# Side-chain requirements at a helical-bundle interface on a hydrogenase maturation protease

## The site and the starting interface

The target is a hydrogenase maturation protease from a Saprospiraceae bacterium. Enzymes of this family trim the end of a hydrogenase subunit late in its assembly. The binder is a 94-residue helical minibinder that presents two of its helices, 1 and 3, to the target. The chemical problem is one of mixture: the site sets greasy side chains beside histidines, polar loop backbone and charges of both signs. A binder has to bury nonpolar surface without stranding those charges.

Every structure and every binding outcome below is a computed estimate derived from predicted interfaces; none has been measured.

Target sequence: MPTTSLTHDLNHNHTLLVGIGNNGRGDDGLGWSLIDKLEKSGLYRGDTIFRYQLQVEDAEVISHYKTVIFVDACRTLLEDGFDVQICKPALSFAFSTHEIPPESILHLCQDLYRKSPQALLLLIEGKDWSLNMGLSKEGSANFDKAWNYLNTEFL

Starting binder sequence: DYVKYLLEQKLNFASERLDRVSDMDDNDEEREEVNRLQRARDELSRGVDEFVRSDDDDDEDERRRRAIRLFRELREFSDYLEEVRERIIRRRRR

Here is the predicted structure of the unmutated complex.
Amino acid sequence: MPTTSLTHDLNHNHTLLVGIGNNGRGDDGLGWSLIDKLEKSGLYRGDTIFRYQLQVEDAEVISHYKTVIFVDACRTLLEDGFDVQICKPALSFAFSTHEIPPESILHLCQDLYRKSPQALLLLIEGKDWSLNMGLSKEGSANFDKAWNYLNTEFL
Amino acid sequence: DYVKYLLEQKLNFASERLDRVSDMDDNDEEREEVNRLQRARDELSRGVDEFVRSDDDDDEDERRRRAIRLFRELREFSDYLEEVRERIIRRRRR
């Protein structure tokens, strides 16, 4: 079961799903694929955007929403193959400013736009990150676990 | 503070990329384009430096607008720099 609930009350027309990743890099496409399936279900009520990487300008985009759910693949082991976590504003002094994490985008949203959307991270464990179209067998299994949860609890 | 940090880091990153492109110029046209990029980078550097030095008791809304504008200008500079880089690379393949 995920760390934090992602339930039906967050499926509303002021929710934004932000898919992060690259579907040309194996399991790095998990976030985009999940959002695509949510859209195709016809039961998701909010908006969606797709990003390779978050940028400072995304702080303005998310400032228009009450709820923001960042959906991304991760390299770390997750007990159920996916997890949902609260996203809190945080400072990241990354080695590269190309990759701004969701926590820092949320912090910038507060600093630059005076907005504090409720934010969550939906993480799906990936196994294959090679230059390859499509998901690994293990990534697909984890995707299905995340989907089954969302279909039951969120949609 | 975090905004100042990010502005400085993005400027530094853009400057490093410009230095690499500056080593690639091979003719007068490319050199002139690199010179324009260097002047634009210097202008951005002055803008960021002015923001970092500004008194925090300035109008908070104006300060936020200045930061937003600087991030936009840095993005535009980075996009233009990449366009120049790609043109130089394409010419070398010919």
């Amino acid at each position: 079961m995920p760390t934090t609930s992602l339930t039906h009350d967050l499926n509303h027309n002021h929710t934004l799903l932000v898919g992060i990743g690259n579907n040309g890099r194996g399991d790095d496409g998990l976030g985009w694929s999940l959002i695509d399936k949510l859209e195709k279900s016809g039961l998701y009520r909010g908006d969606t955007i797709f990003r390779y990487q978050l940028q400072v300008e995304d702080a303005e985009v998310i400032s228009h929403y009450k709820t923001v759910i960042f959906v991304d693949a991760c390299r770390t082991l997750l007990e159920d193959g996916f997890d949902v976590q609260i996203c809190k504003p945080a400072l990241s002094f990354a080695f590269s400013t190309h990759e701004i994490p969701p926590e820092s985008i949320l912090h910038l949203c507060q600093d630059l736009y005076r907005k504090s959307p409720q934010a969550l991270l939906l993480l799906i464990e990936g196994k294959d990150w090679s230059l390859n179209m499509g998901l690994s067998k293990e990534g697909s299994a984890n995707f299905d676990k995340a989907w089954n949860y969302l279909n039951t609890e969120f949609l | 503070d975090y905004v100042k940090y990010l502005l400085e880091q993005k400027l530094n990153f853009a400057s490093e990329r410009l230095d690499r492109v500056s080593d690639m110029d091979d003719n007068d046209e490319e050199r002139e384009e690199v010179n324009r990029l260097q002047r634009a980078r210097d202008e951005l550097s002055r803008g960021v430096d002015e923001f970092v030095r500004s008194d925090d008791d300035d109008d908070e809304d104006e300060r936020r607008r200045r930061a937003i504008r600087l991030f936009r200008e840095l993005r535009e500079f980075s996009d233009y720099l990449e366009e120049v880089r790609e043109r130089i690379i394409r010419r070398r393949r010919r």

In the starting model, helix 1 of the binder places Y2 among target residues L91, S92, F93, S104 and H107, with side-chain hydrogen bonds to S104 and to the backbone of S92. Binder Y5 lies against F93, L6 against L108, and F13 against H98. On helix 3, E60 forms a salt bridge with R114, while R64 rests on L112 and R114 despite sharing the latter's positive charge. I68 covers L112 and Y113, F71 sits between V56 and L112, and R75 bonds to Q55 and pairs with E57. Mutations are tried in sequence, each step starting from the working design, which changes only when a variant is predicted to be better.

## Helix 1 tyrosines and the arginine beside R114

Modeling suggests that, upon Y5M + K10Q + R64L, the binder loses much of its affinity for the target. The working design stays as it was. Y5 touches F93, K10 grazes the loop around T97 and I100, and R64 covers L112 and R114. The variant has no dependable modelled placement, so its new contacts cannot be read. Two of the three mutations remove a positive charge, which may matter, but the step cannot say which one does the harm.

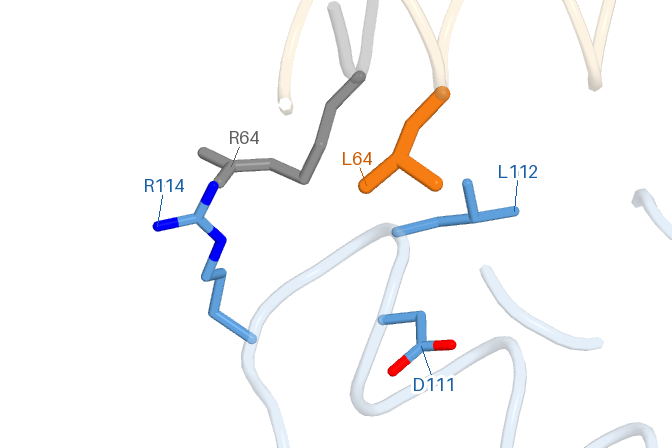
R64L in close-up, with the old side chain in gray, the new one in orange and target residues D111, L112 and R114 in blue. In every panel, a dashed line is a polar contact in that particular model; some don't hold up in repeat predictions, and the text doesn't count them.

Consequence of R64E: weakened predicted binding, by a plain margin, and the mutation is not kept. Here the position is tested alone. An acid near R114 might look attractive, since it replaces a like charge with an opposite one, yet the model no longer places the binder reliably. The contacts do not explain why. The result suggests only that R64 does more than its proximity to R114 implies.

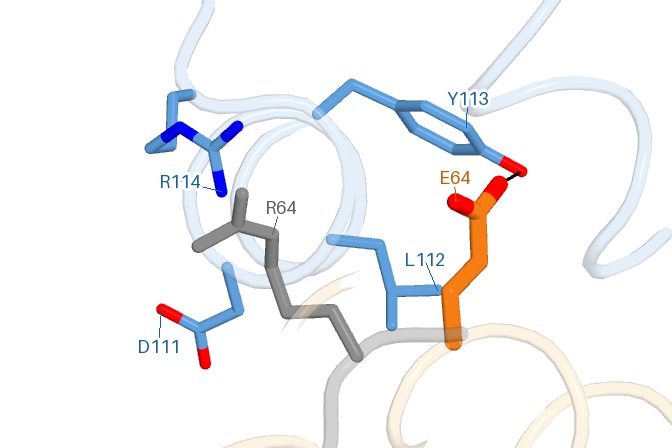
R64E in close-up, with target residues D111, L112, Y113 and R114.

Judged against the working design, Y2I + R64L + I68A confers much diminished predicted binding, and the design is unchanged. Y2 gives up both its aromatic ring and its hydroxyl among L91, F93, S104 and H107, while I68 shrinks where it covers L112 and Y113. A loss of buried surface is a reasonable inference, but no replacement contacts can be trusted and the three effects are not separated.

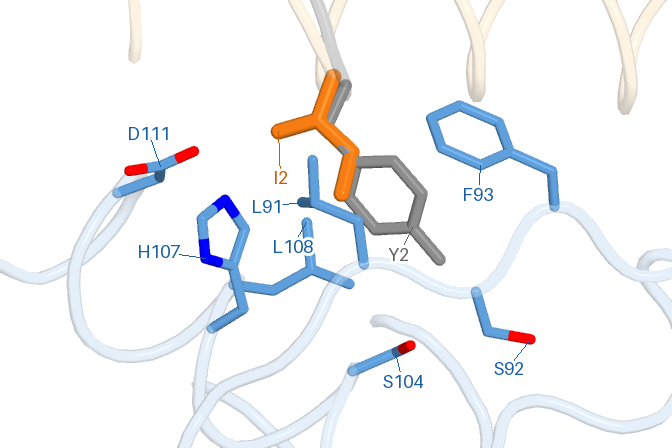
Y2I laid onto the earlier design's pose, with target residues L91, S92, F93, S104, H107, L108 and D111.

Y2R + E60S + I68F likely makes the binder, relative to the working design, a much looser one, and it is set aside. Arginine puts a charge where Y2 met largely nonpolar neighbors, and serine cannot supply the negative charge that E60 offers R114. Either change could plausibly hurt. The larger ring at position 68 is also untested on its own, and the modelled placement is too uncertain to show where any of the three side chains goes.

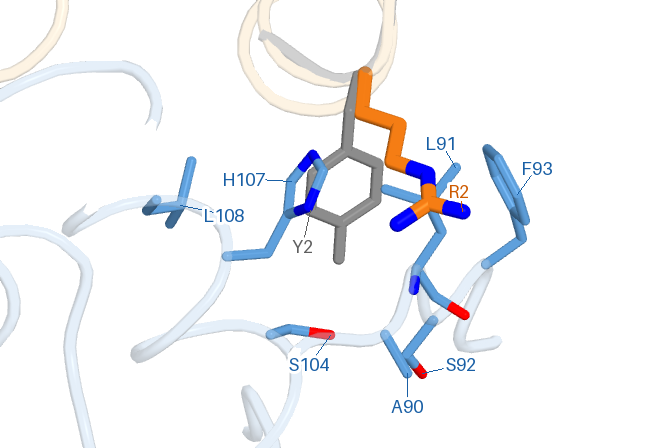
Y2R laid onto the earlier design's pose, with target residues A90, L91, S92, F93, S104 and H107 and L108.

## The charged cluster at R114

In our computational screen, E60D is predicted to leave binding about unchanged, so the working design keeps E60. Aspartate carries the same charge on a shorter side chain, and its contact with R114 becomes marginal where glutamate formed a salt bridge. The retained negative charge may be enough to compensate.

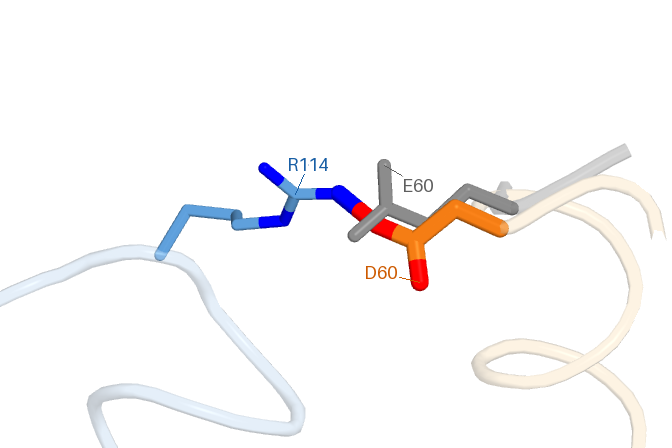
E60D in close-up, with target residue R114.

Q9V + R17Y + R64E is evaluated for its effect on binding to the target, and the predicted call is strongly unfavorable; nothing is carried forward. Q9 only skims T97, and R17 has no steady target contact, so neither has much to lose directly. R64E was already predicted to weaken binding by itself and may contribute here. The uncertain placement leaves the shares of Q9V and R17Y open.

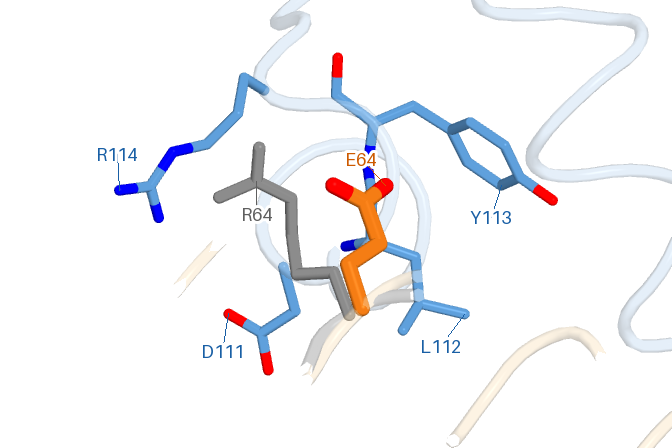
R64E laid onto the earlier design's pose, with target residues D111, L112, Y113 and R114.

Modeling suggests that, upon R64W, the binder loses much of its affinity for the target, and R64 remains. Tryptophan offers a broad aromatic surface for L112, but no positive charge. Taken with R64E, this suggests that neither bulk nor an opposite charge replaces what a long, positively charged side chain provides. No reliable contacts survive in the model to say more.

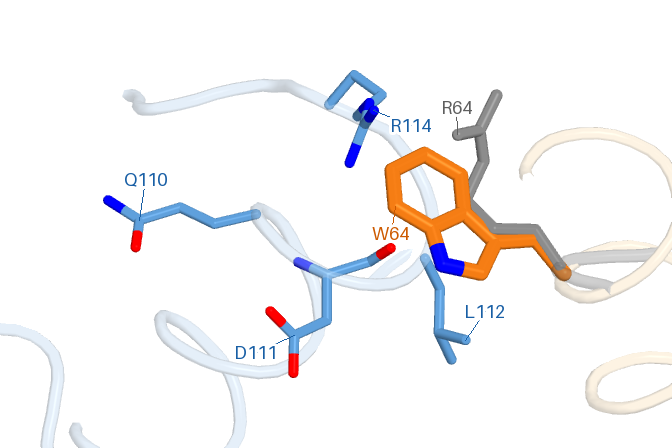
R64W laid onto the earlier design's pose, with target residues Q110, D111, L112 and R114.

Consequence of E60Q + R64D + R75Y: much weakened predicted binding, with the working design retained. All three mutations alter charge. E60 loses the partner it offers R114, R64 reverses its sign, and R75 loses the charge that pairs with E57. Disrupted electrostatics are the natural inference, although the variant's placement is unreliable and no single mutation can be blamed.

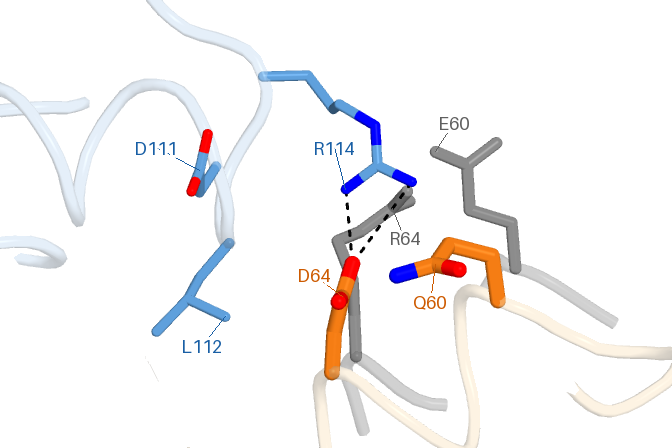
R64D and E60Q in close-up, with target residues D111, L112 and R114.

## Helix 1 against F93 and L108

Judged against the working design, Y5F confers essentially no change in predicted binding, and Y5 stays. The new phenylalanine still lies against F93, so the tyrosine hydroxyl appears dispensable in this setting. Elsewhere, R75 loses its packing against Q55, without a visible penalty in the prediction.

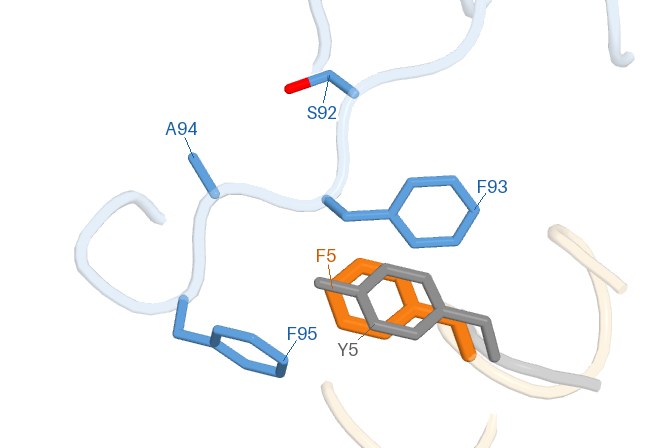
Y5F in close-up, with target residues S92, F93, A94 and F95.

Y2F + L6T + F71Y likely makes the binder, relative to the working design, a looser one, by a plain margin, and the three mutations are dropped. F2 keeps its aromatic contacts and adds F95 and L108, but loses the hydrogen bonds to S104 and the S92 backbone. T6 leaves L108 for F95, and Y71 still touches V56 and L112. Threonine's smaller, more polar side chain may serve L108 poorly, but the lost bonds at position 2 are an equally open explanation.

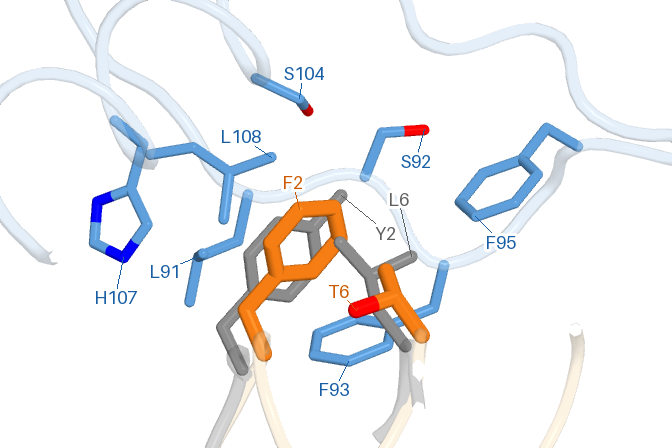
Y2F and L6T in close-up, with target residues L91, S92, F93, F95, S104, H107 and L108.

In our computational screen, Y5L is predicted to leave binding about unchanged, and the working design is not altered. Leucine also lies against F93, although Y2 gives up its own contact with that residue. Together with Y5F, this suggests that position 5 needs a nonpolar surface here more than an aromatic ring.

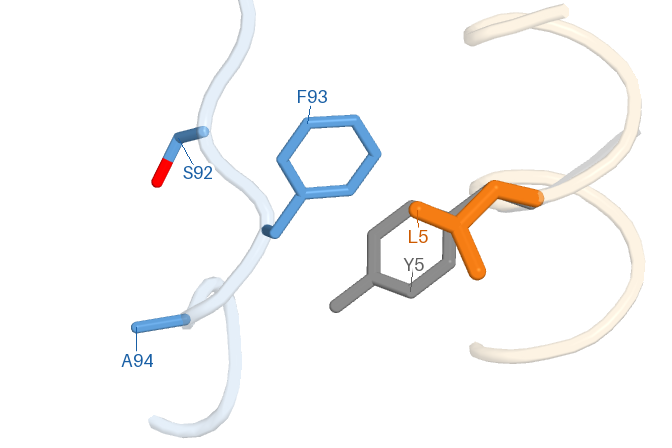
Y5L in close-up, with target residues S92, F93 and A94.

## Helix 3 between E57 and L112

R72Y is evaluated for its effect on binding to the target, and the predicted call is unfavorable, by a plain margin; R72 is kept. R72 has only a marginal contact with E57, and Y72 has no steady one. The whole pose shifts: V3 gains L112 and R64 gains Y113, while Y2 lets go of S92 and F93, and F13 of H98. Loss of a positive charge near acidic E57 may contribute.

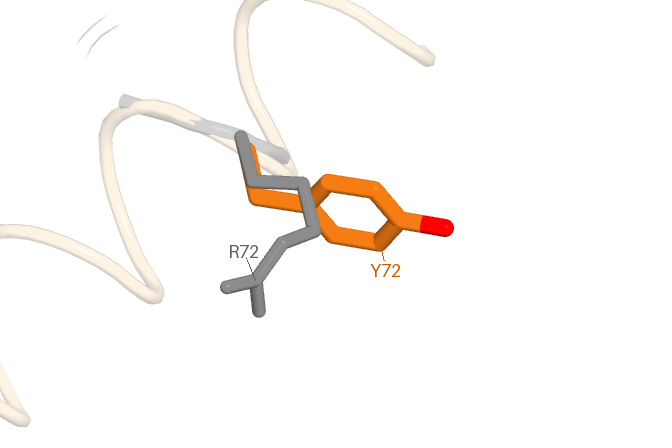
R72Y, with the old binder laid onto the new pose; no target residue lies close enough to be drawn.

Modeling suggests that, upon E60P + I68V + R75F, the binder loses much of its affinity for the target, and the working design stands. Proline is a poor fit inside a helix, so E60P may disturb helix 3 itself as well as removing the charge facing R114. R75F also gives up the pairing with E57. The model offers no trustworthy placement, and the mutations are not separated.

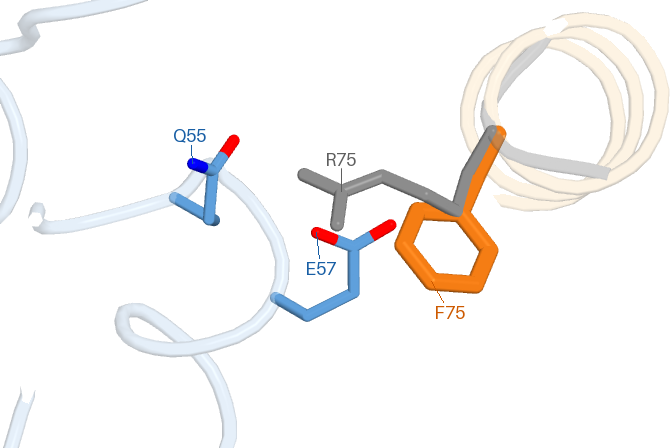
R75F laid onto the earlier design's pose, with target residues Q55 and E57.

Consequence of F71Q: much weakened predicted binding, and F71 remains. This is a single mutation, so the effect belongs to this position. F71 sits against V56 and L112, both nonpolar, and glutamine brings a polar side chain in place of the ring. That mismatch is a likely reason, though the new contacts cannot be read reliably.

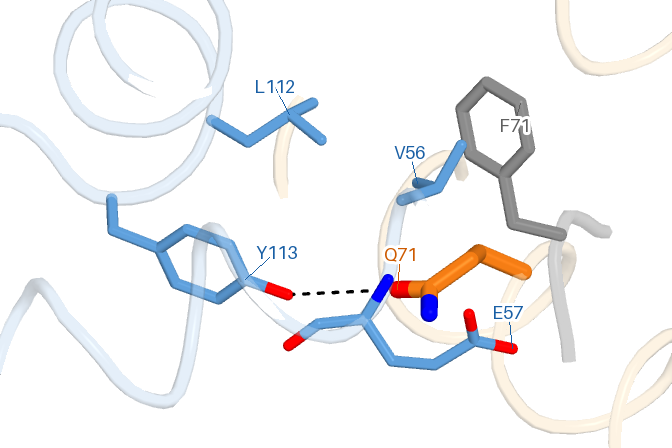
F71Q in close-up, with target residues V56, E57, L112 and Y113.

## The N-terminal end of helix 1 and the region of D111

Judged against the working design, D1G + Y2F + V3A confers greatly improved predicted binding, and all three mutations are carried forward. The pose shifts. F2 now contacts A90, S104, H107, L108 and D111, and the backbones of F2 and A3 both hydrogen-bond to D111. K10 reaches the backbone of E99, R63 forms a salt bridge with D111, and R64 moves off R114 onto Y113. F13 loses H98. Removing the negative charge of D1 near D111 may help, but the gain belongs to the trio; Y2F also appeared in a losing group.

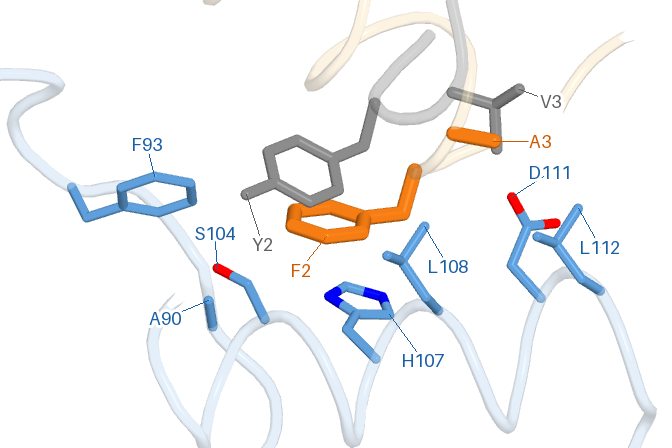
Y2F and V3A in close-up, with target residues A90, F93, S104, H107, L108, D111 and L112.

R63Y likely makes the binder, relative to the working design, a tighter one, by a plain margin, and Y63 joins the design. The salt bridge between R63 and D111 gives way to a hydrogen bond, with added packing against D111 and L112. F2 and Y5 both gain L91, while F2 leaves A90, and A3 and A67 leave L112. A side chain that is both aromatic and polar plausibly suits this mixed spot.

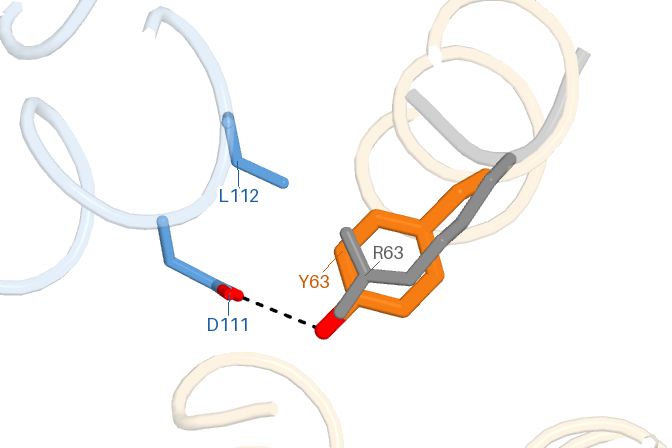
R63Y in close-up, with target residues D111 and L112.

In our computational screen, Y5F + F13Y + A14R is predicted to weaken binding greatly, and the working design is unchanged. F5 moves from L91 to F93, Y13 trades F95, S96 and T97 for H98 alone, and R14 finds no steady contact. The pose shifts, costing F2 and A3 their backbone bonds to D111 and bringing R64 back beside R114. Those losses fit the outcome, but their cause within the trio is unresolved; Y5F alone was neutral in the earlier design.

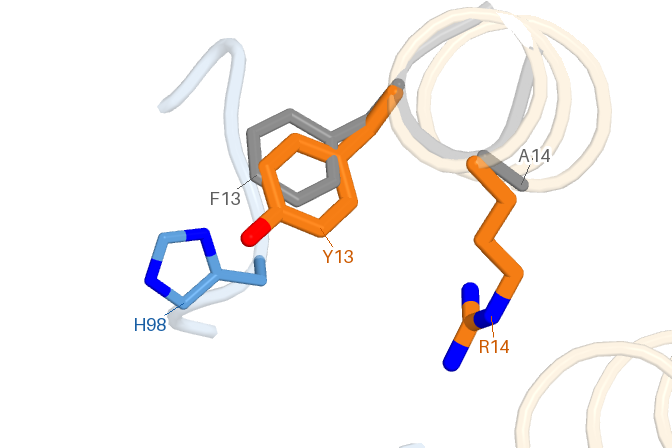
F13Y and A14R, with the old binder laid onto the new pose and target residue H98.

F2L is evaluated for its effect on binding to the target, and the predicted call is strongly unfavorable, so F2 stays. Leucine still touches L91, S104, H107 and L108 and adds F93, but the pose shifts. Residues 2 and 3 lose their backbone bonds to D111, Y5 loses L91, and K10 loses the S96 backbone. Leucine's lack of an aromatic ring may explain why it does not hold this arrangement.

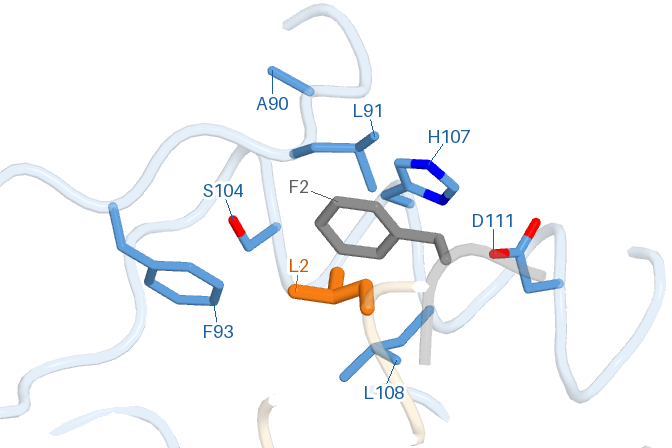
F2L in close-up, with target residues A90, L91, F93, S104, H107, L108 and D111.

## The complete interface

The best design overall carries D1G, Y2F, V3A and R63Y, and is predicted to bind far better than the starting binder.

Final binder sequence: GFAKYLLEQKLNFASERLDRVSDMDDNDEEREEVNRLQRARDELSRGVDEFVRSDDDDDEDEYRRRAIRLFRELREFSDYLEEVRERIIRRRRR

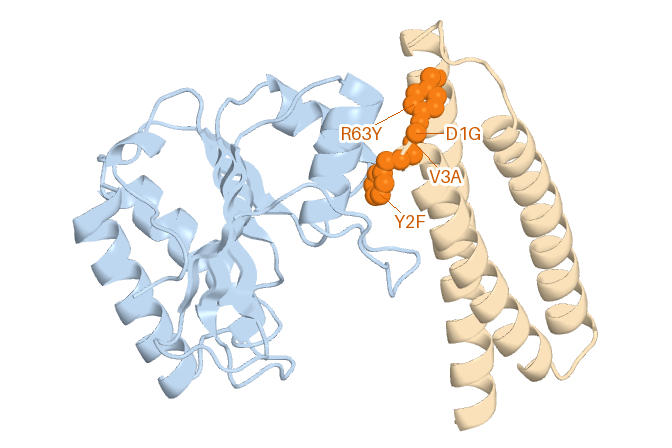
The whole final complex, with the target in pale blue, the binder in pale orange and the side chains that differ from the start as orange spheres.

## What this target wants from a binder

The predictions favor an aromatic side chain at binder position 2, set among L91, S104, H107 and L108, with the backbone of residues 2 and 3 bonded to D111. Phenylalanine clearly outperforms leucine there in the final setting, but its advantage over tyrosine was never isolated. Position 5 favors a nonpolar surface; tyrosine, phenylalanine and leucine were interchangeable in the starting design. L6 against L108, K10 on the loop backbone and F13 beside F95 complete helix 1, though their replacements were tested only in groups.

On helix 3, tyrosine at position 63 is favored over arginine, meeting both D111 and L112. Position 64 favors arginine: glutamate and tryptophan each failed alone, and leucine and aspartate appeared only in losing groups. F71 should stay nonpolar against V56. Position 60 favors an acid facing R114, with glutamate and aspartate about equal. R72 and R75 suit E57, although only R72 was tested alone. S78 and D79, which meet H98 in the final model, were never varied, and the preference at position 68 remains unresolved.

The predictions therefore advise against polar replacements at F71, loss of positive charge at positions 64 and 72, and, more tentatively, proline within helix 3 or charge at position 2. Most single mutations were judged in the starting design, so their effects could differ in the final one.